User: My target is UPF0102 protein DCR23_03195 from Clostridia, possibly just one domain: MDKAYIGAYGEFLTGRYLRDNGCEILDANYRCRLGEVDIIAADSKYIAFVEVKTRKKDSLIKASDAVDYNKRKRIIATAQFYLSKNPSSLQPRFDVAEVYLDGYRADKFNYIKNAYTAENF

My starting nanobody, numbered sequentially rather than by an antibody scheme: EVQLVESGGGLVQPGGSLRLSCAASGRTSRIYAMGWFRQAPGKGRELVASIYIRDGKTYYPDSVEGRFTISRDNAKRMVYLQMNSLRAEDTAVYYCAAGLLPIFDDAVDYWGQGTQVTVSS

Folding the sequences together gives this model.
């Protein structure tokens, strides 16, 4: 399983989780000059900007590592741009999905709501 | 609602080539990924290629990598599968598929009707 496959499979699993838990997928792989967001999803209260971190089960790099400060800034800026083009009354939220894969199976999946916040929302 | 219509199937000799086409119509603005599946007699559907519509990234399982190429024409809402060096074991009904999420199994949102590919001397 190559790296491009692993990341997209992690996004696939995360999207299925979000739908199973009552969310609508609004967009995926959303990109602008400011950055990118892996999944944008919404329920009745929140619009979530989701970062998907995917690793192989035996990887030396763990998905549990926090989203660094610069990555958070880019995701927040991208979310602000998205909302300027797609106004919403829902409260923005920044989530992280941690995915560890064993072949074509999720070995471990952890979805962290409100993993970090933005002061300017 | 999305409609998918395949074309380009047929009879070909081993070592030959075919190009399959899939036309998408209807509410396609939120389609994130498209792909091709195949189903040989007595077997389940298996993914042979997928493409992420917005950025053009592609995925191929090991069994077809190097022989098949998926491509897109977003202006015409078309996706293609170029199949080269065809073998008898490539004989199957080929289905176009589309989804709001990355495609890795047959839990996709939309299916075409299928087009027969037969590789025989």
């Amino acid at each position: 399983m190559d790296k491009a496959y692993i990341g997209a499979y992690g996004e696939f699993l995360t999207g299925r989780y979000l739908r199973d838990n009552g969310c609508e997928i609004l967009d995926a792989n959303y990109r602008c000059r400011l950055g990118e967001v892996d999944i944008i999803a919404a329920d009745s209260k929140y619009i979530a900007f989701v970062e998907v971190k995917t690793r192989k089960k035996d990887s030396l790099i763990k998905a549990s590592d926090a989203v660094d400060y610069n990555k958070r800034k880019r995701i927040i800026a991208t979310a602000q741009f998205y909302l300027s083009k797609n106004p919403s009354s829902l409260q923005p939220r920044f989530d992280v999905a941690e995915v560890y894969l064993d072949g074509y199976r999720a070995d471990k999946f952890n979805y962290i709501k409100n993993a970090y916040t933005a002061e300017n929302f | 609602e999305v409609q998918l219509v395949e074309s380009g199937g047929g009879l070909v000799q081993p070592g030959g080539s075919l190009r399959l086409s899939c036309a998408a119509s209807g509410r396609t603005s939120r389609i994130y990924a498209m792909g091709w599946f195949r189903q040989a007699p007595g077997k389940g559907r298996e993914l042979v290629a997928s493409i992420y519509i917005r950025d053009g990234k592609t995925y191929y399982p090991d069994s077809v990598e190097g022989r098949f190429t998926i491509s897109r024409d977003n202006a015409k809402r078309m996706v293609y599968l170029q199949m080269n060096s065809l073998r008898a074991e490539d004989t199957a009904v080929y289905y176009c598929a589309a989804g709001l999420l990355p495609i890795f199994d047959d839990a996709v949102d939309y299916w075409g009707q299928g087009t027969q590919v037969t590789v025989s001397s």

How does it sit?

Model: The binder's CDR3 lies along a helical face running from target Tyr5 to Arg19 and reaches strand residue Ile25. CDR2 meets the target's Tyr5, Ala8 and Asp27, and CDR1 its Glu11 and Asn29. All structures and outcomes here are computed, with no laboratory measurement behind them. Each mutant is compared with the template, the best design so far.

User: Binder Phe104 packs against target Tyr5, Ala8, Tyr9 and Phe12. How does F104Y affect the thermodynamic favourability of binding?

Model: It is predicted to go down, and no reliable pose emerges. The added hydroxyl may be awkward to bury in this aromatic patch.

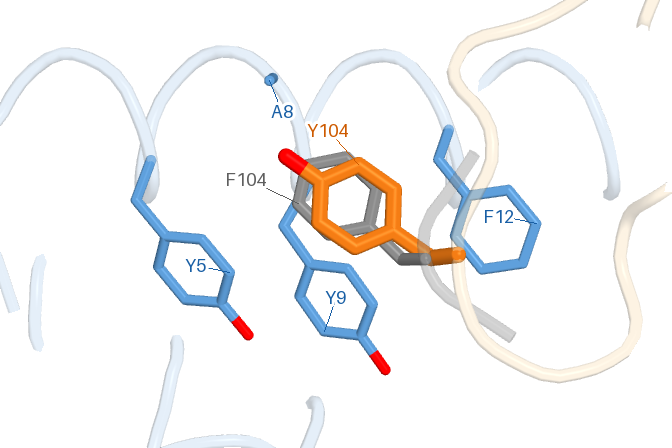
F104Y beside target Tyr5, Ala8, Tyr9 and Phe12, with the old side chain gray, the new one orange and target residues blue. Each close-up shows one of several predicted models, with close polar atoms joined by dashes; a bond that most other predictions lack is treated as absent in the text.

User: Binder Asp105 touches target Phe12 and forms a salt bridge with Arg16. What happens to binding with D105N?

Model: Predicted binding decreases, and the model cannot place the mutant confidently. Asparagine keeps the size but lacks the charge, which probably contributes.

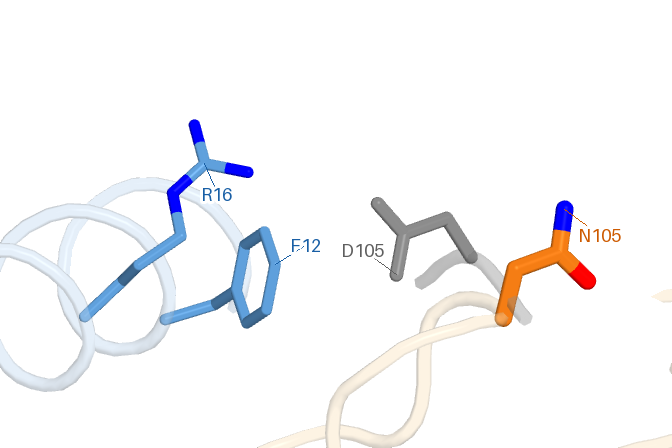
D105N beside target Phe12 and Arg16.

User: Binder Leu101 rests on target Gly15 and Ile25, and binder Asp109 pairs with target Arg19. Is L101V with D109Y a weaker or stronger partner?

Model: Much weaker, the prediction suggests, with no dependable pose. Shortened reach or the lost salt bridge could be responsible. The starting design remains the template.

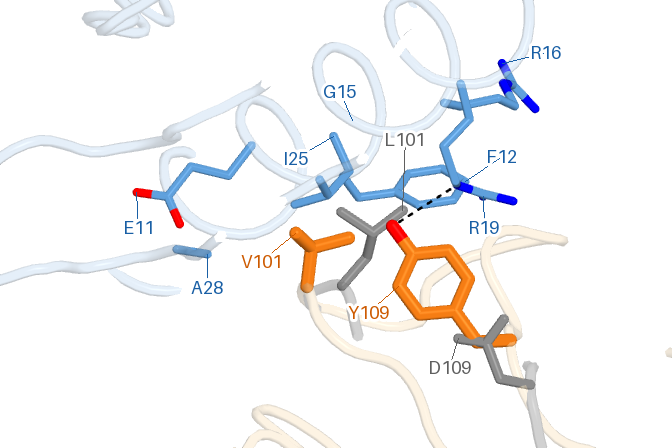
L101V and D109Y around target Gly15, Arg19 and Ile25.

User: Binder Tyr32 hydrogen-bonds to target Glu11 and contacts Asn29. How does Y32N affect favourability?

Model: It goes up sharply in the prediction. Asn32 hydrogen-bonds to the backbone of target Ala28, while binder Tyr52 takes over bonding to Glu11. A small amide seems to suit this stretch of backbone. This mutant becomes the template.

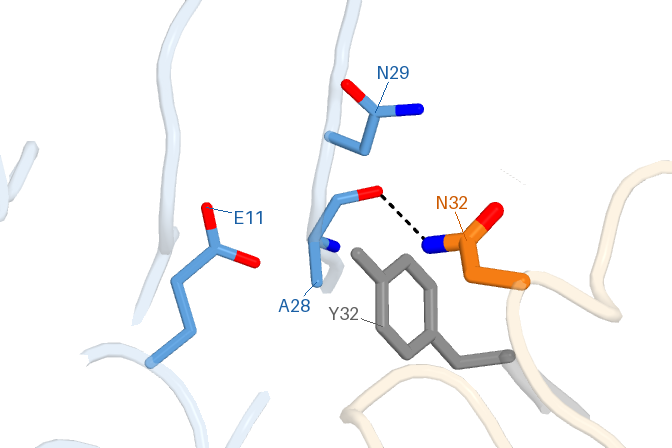
Y32N beside target Glu11, Ala28 and Asn29.

User: Binder Phe104 now contacts target Tyr5, Tyr9 and Phe12. What if I introduce F104P?

Model: Modelled binding decreases greatly. Proline still touches Tyr9 and Phe12 but misses Tyr5, and binder Asp105 leaves Phe12. Proline probably covers too little of the patch and may distort the loop.

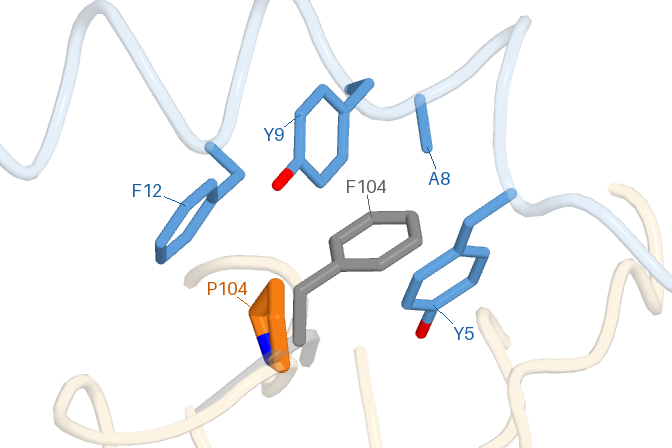
F104P beside target Tyr5, Ala8, Tyr9 and Phe12.

User: Binder Asn32 bonds to the target's Ala28 backbone. Is N32F weaker or stronger?

Model: Far weaker, by prediction. The ring lies against target Ala28 and Asn29, but that packing apparently cannot replace the hydrogen bond.

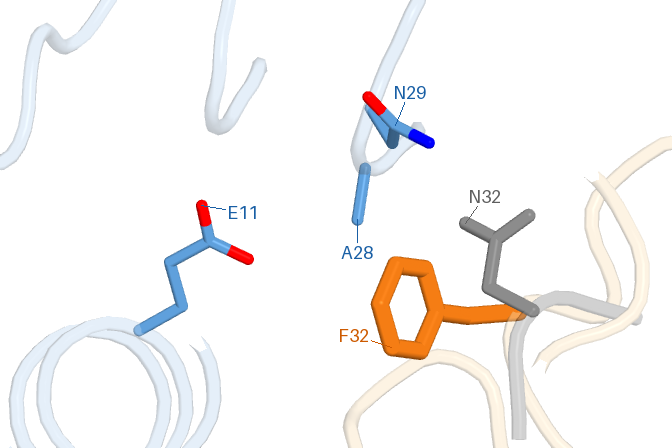
N32F beside target Glu11, Ala28 and Asn29.

User: How does favourability respond to N32Y, at that same position, plus A33S, where binder Ala33 has no consistent target contact?

Model: It is predicted to fall steeply, leaving the pose uncertain. Tyr32 already fared much worse than asparagine, so its return could explain this. The serine's own effect is unknown.

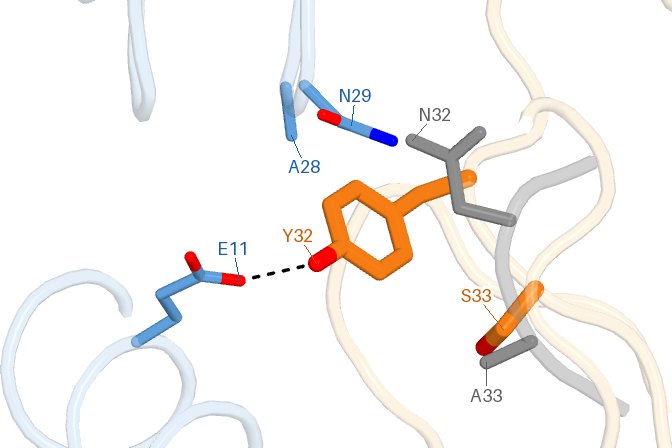
N32Y and A33S near target Glu11, Ala28 and Asn29.

User: What happens if binder Asn32, with its bond to target Ala28, undergoes N32M?

Model: Binding is expected to decrease. Methionine touches target Asn29, and the backbones of binder Lys57 and Thr58 gain hydrogen bonds to target Tyr5. These seemingly don't make up for the lost bond. Asn32 stays.

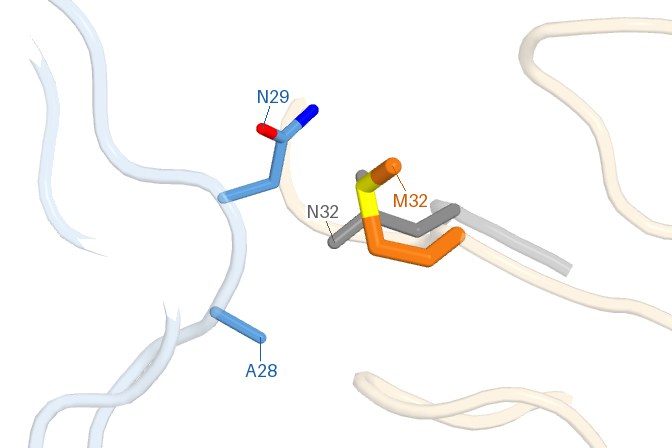
N32M beside target Ala28 and Asn29.

User: Binder Phe104 sits among the target's aromatic rings, and binder Ala107 grazes target Arg19. Is F104D with A107E weaker or stronger?

Model: Much weaker, according to the model, which finds no convincing pose. Burying a charge among those rings is probably costly, though neither replacement is tested alone.

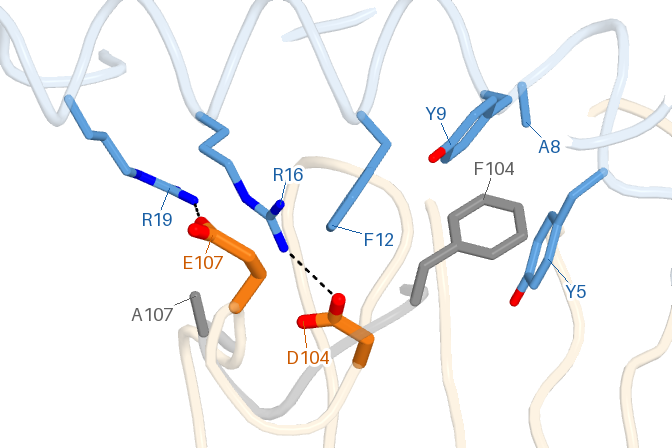
F104D and A107E near target Tyr5, Tyr9, Phe12, Arg16 and Arg19.

User: Binder Lys57 brushes target Tyr5, and binder Leu100 packs against target Asp27. How do K57N and L100I together affect favourability?

Model: Computed favourability goes up. Ile100 spans target Ile25, Asp27 and Ala28, Asn57 lightly touches target Asp2 and Ala4, and binder Arg30 gains contact with Asp27. Isoleucine's branching may fit the strand better, but the credit cannot be divided. Both enter the template.

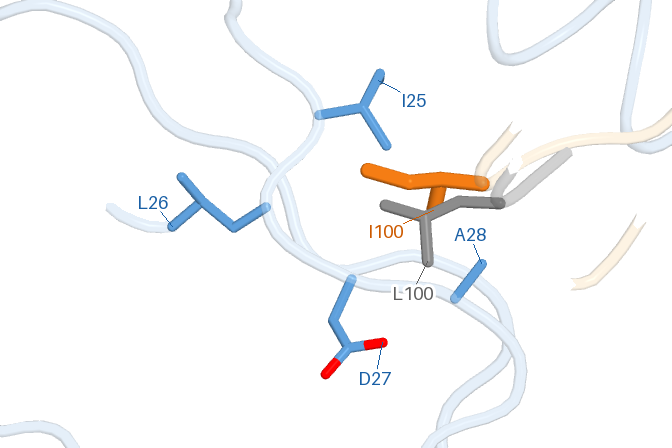
L100I beside target Ile25, Leu26, Asp27 and Ala28.

User: In this template, binder Asp105 just packs against target Phe12. What does D105Y do to binding?

Model: Predicted binding decreases. Tyrosine contacts Phe12 and hydrogen-bonds to target Arg16, and binder Asp106 and Ala107 also reach Phe12. However, binder Ile100 loses target Ile25 and Ala28, so the bulk may pull CDR3 away from the strand.

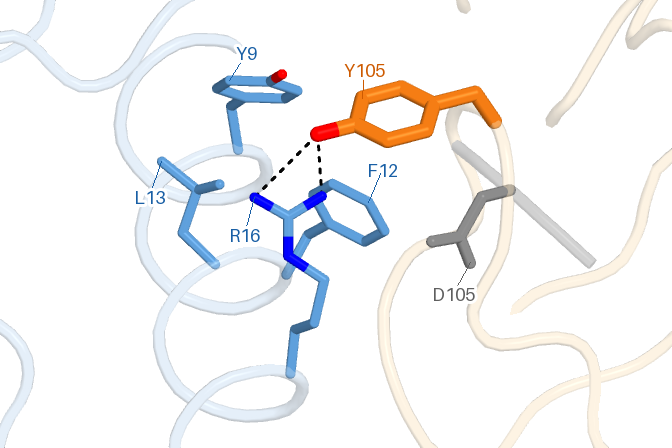
D105Y beside target Tyr9, Phe12, Leu13 and Arg16.

User: For that same aspartate on target Phe12, is D105E weaker or stronger?

Model: Weaker, it appears from the model. Glutamate keeps Phe12 and even forms a salt bridge with target Arg16, so the contacts don't explain the loss. Perhaps the loop needs the shorter side chain.

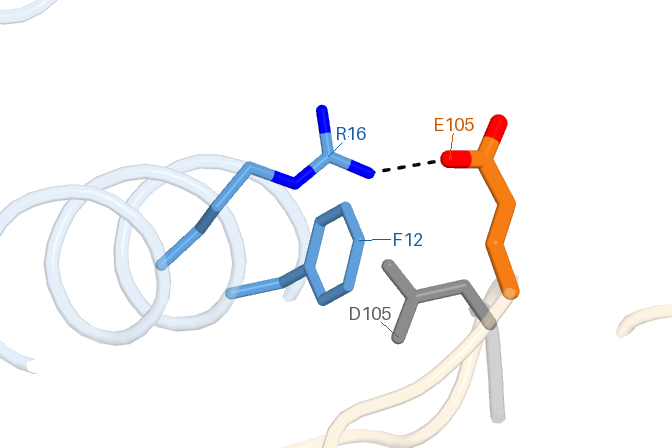
D105E beside target Phe12 and Arg16.

User: Binder Ala107 makes only glancing contact with target Arg19. How does A107R affect favourability?

Model: It is predicted to go up. Arg107 forms a salt bridge with target Asp20 and lies against target Arg16 despite their like charges. Binder Asn57 gains target Tyr5, while binder Tyr59 and Phe104 reach the target's Tyr104. The bridge and added packing probably outweigh the repulsion. Arg107 joins the template.

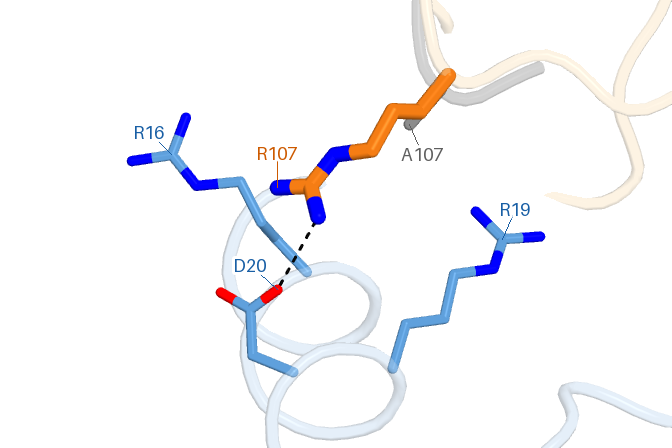
A107R beside target Arg16, Arg19 and Asp20.

User: Binder Arg30 bonds to the target's Leu26 backbone and touches Asp27. Binder Leu101 contacts target Gly15, Ile25 and Ile39. What happens with R30Y plus L101N?

Model: Modelled binding drops heavily, with no trustworthy pose. An amide likely suits that nonpolar site poorly, but losing the arginine may matter too.

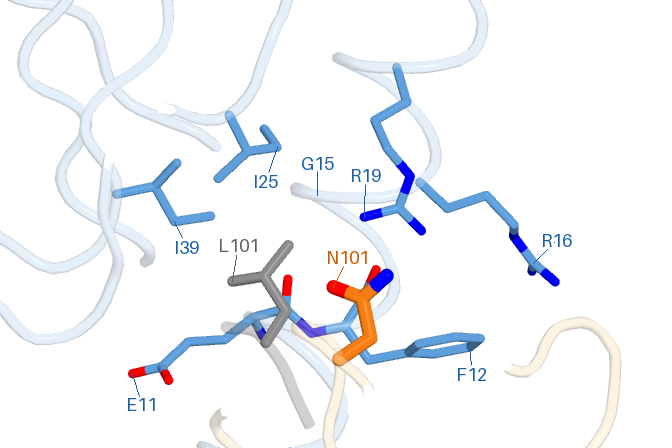
L101N near target Gly15, Ile25 and Ile39.

User: Binder Asn57 rests against target Tyr5. Is N57I weaker or stronger?

Model: Apparently neither, as predicted binding is about the same. Isoleucine touches target Ala4 as well as Tyr5, while binder Phe104 loses target Tyr104, and these may cancel. The template keeps Asn57.

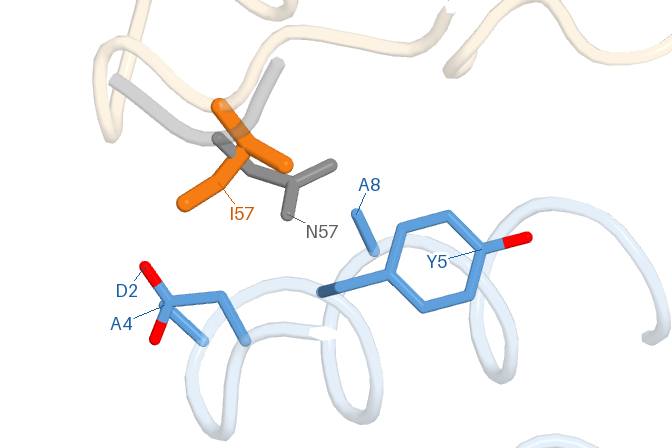
N57I beside target Asp2, Ala4, Tyr5 and Ala8.

User: Binder Asp105 now touches target Phe12 and pairs with Arg16. How does D105M affect favourability?

Model: Predicted favourability goes far down. Methionine finds no lasting contact, binder Arg107 shifts toward the like-charged target Arg19, and binder Tyr59 and Phe104 lose target Tyr104. The short acid may help position the whole loop.

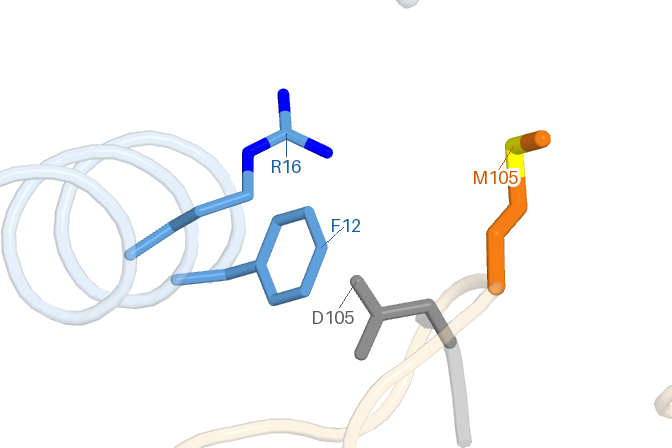
D105M beside target Phe12 and Arg16.

User: Binder Asp105 and Asp109 pair with target Arg16 and Arg19, respectively. What happens with D105Y plus D109W?

Model: Binding is predicted to decrease greatly. Tyr105 hydrogen-bonds to target Tyr9 and touches Phe12, while Trp109 lies on target Arg19 and Ile25. Binder Asp106 takes over pairing with Arg16, but CDR2 loses contacts with target Ala4 and Tyr5. The rings probably cannot replace the two original salt bridges, though Trp109's share is unclear.

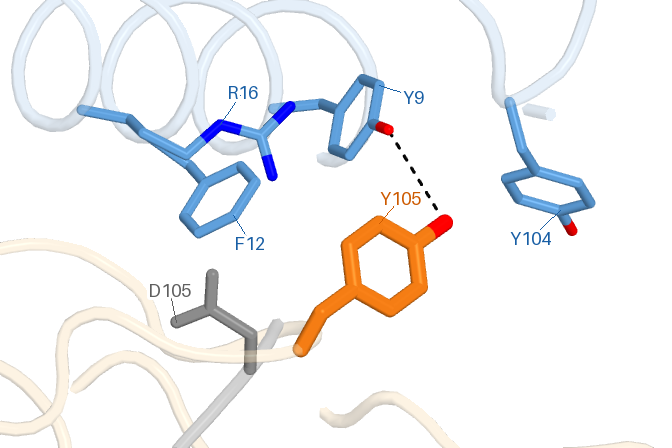
D105Y beside target Tyr9, Phe12, Arg16 and Tyr104.

User: Which design is best overall?

Model: The template carrying Y32N, K57N, L100I and A107R, predicted to be far better than the start, with a confidently modelled interface: EVQLVESGGGLVQPGGSLRLSCAASGRTSRINAMGWFRQAPGKGRELVASIYIRDGNTYYPDSVEGRFTISRDNAKRMVYLQMNSLRAEDTAVYYCAAGILPIFDDRVDYWGQGTQVTVSS

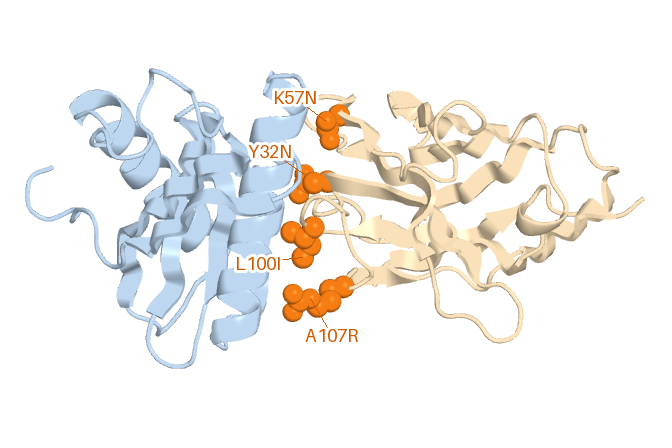
The final complex, with the target pale blue, the binder pale orange and side chains that differ from the start as orange spheres.

User: What does this target want from a binder?

Model: The predictions favour a nonpolar CDR3 centre with charged residues alongside. That means binder Phe104 among target Tyr5, Tyr9 and Phe12, and binder Ile100 and Leu101 near target Ile25. Binder Asp105, Arg107 and Asp109 complement target Arg16, Asp20 and Arg19, respectively. In CDR1, the small amide of Asn32 suits the target's Ala28 backbone, while binder position 57 accepts asparagine or isoleucine.

The predictions disfavour bulky residues at binder position 32, tyrosine or proline at 104, and every replacement tried at 105, even glutamate. Keeping Arg30, Leu101 and Asp109 looks prudent, although each is only replaced as part of a pair.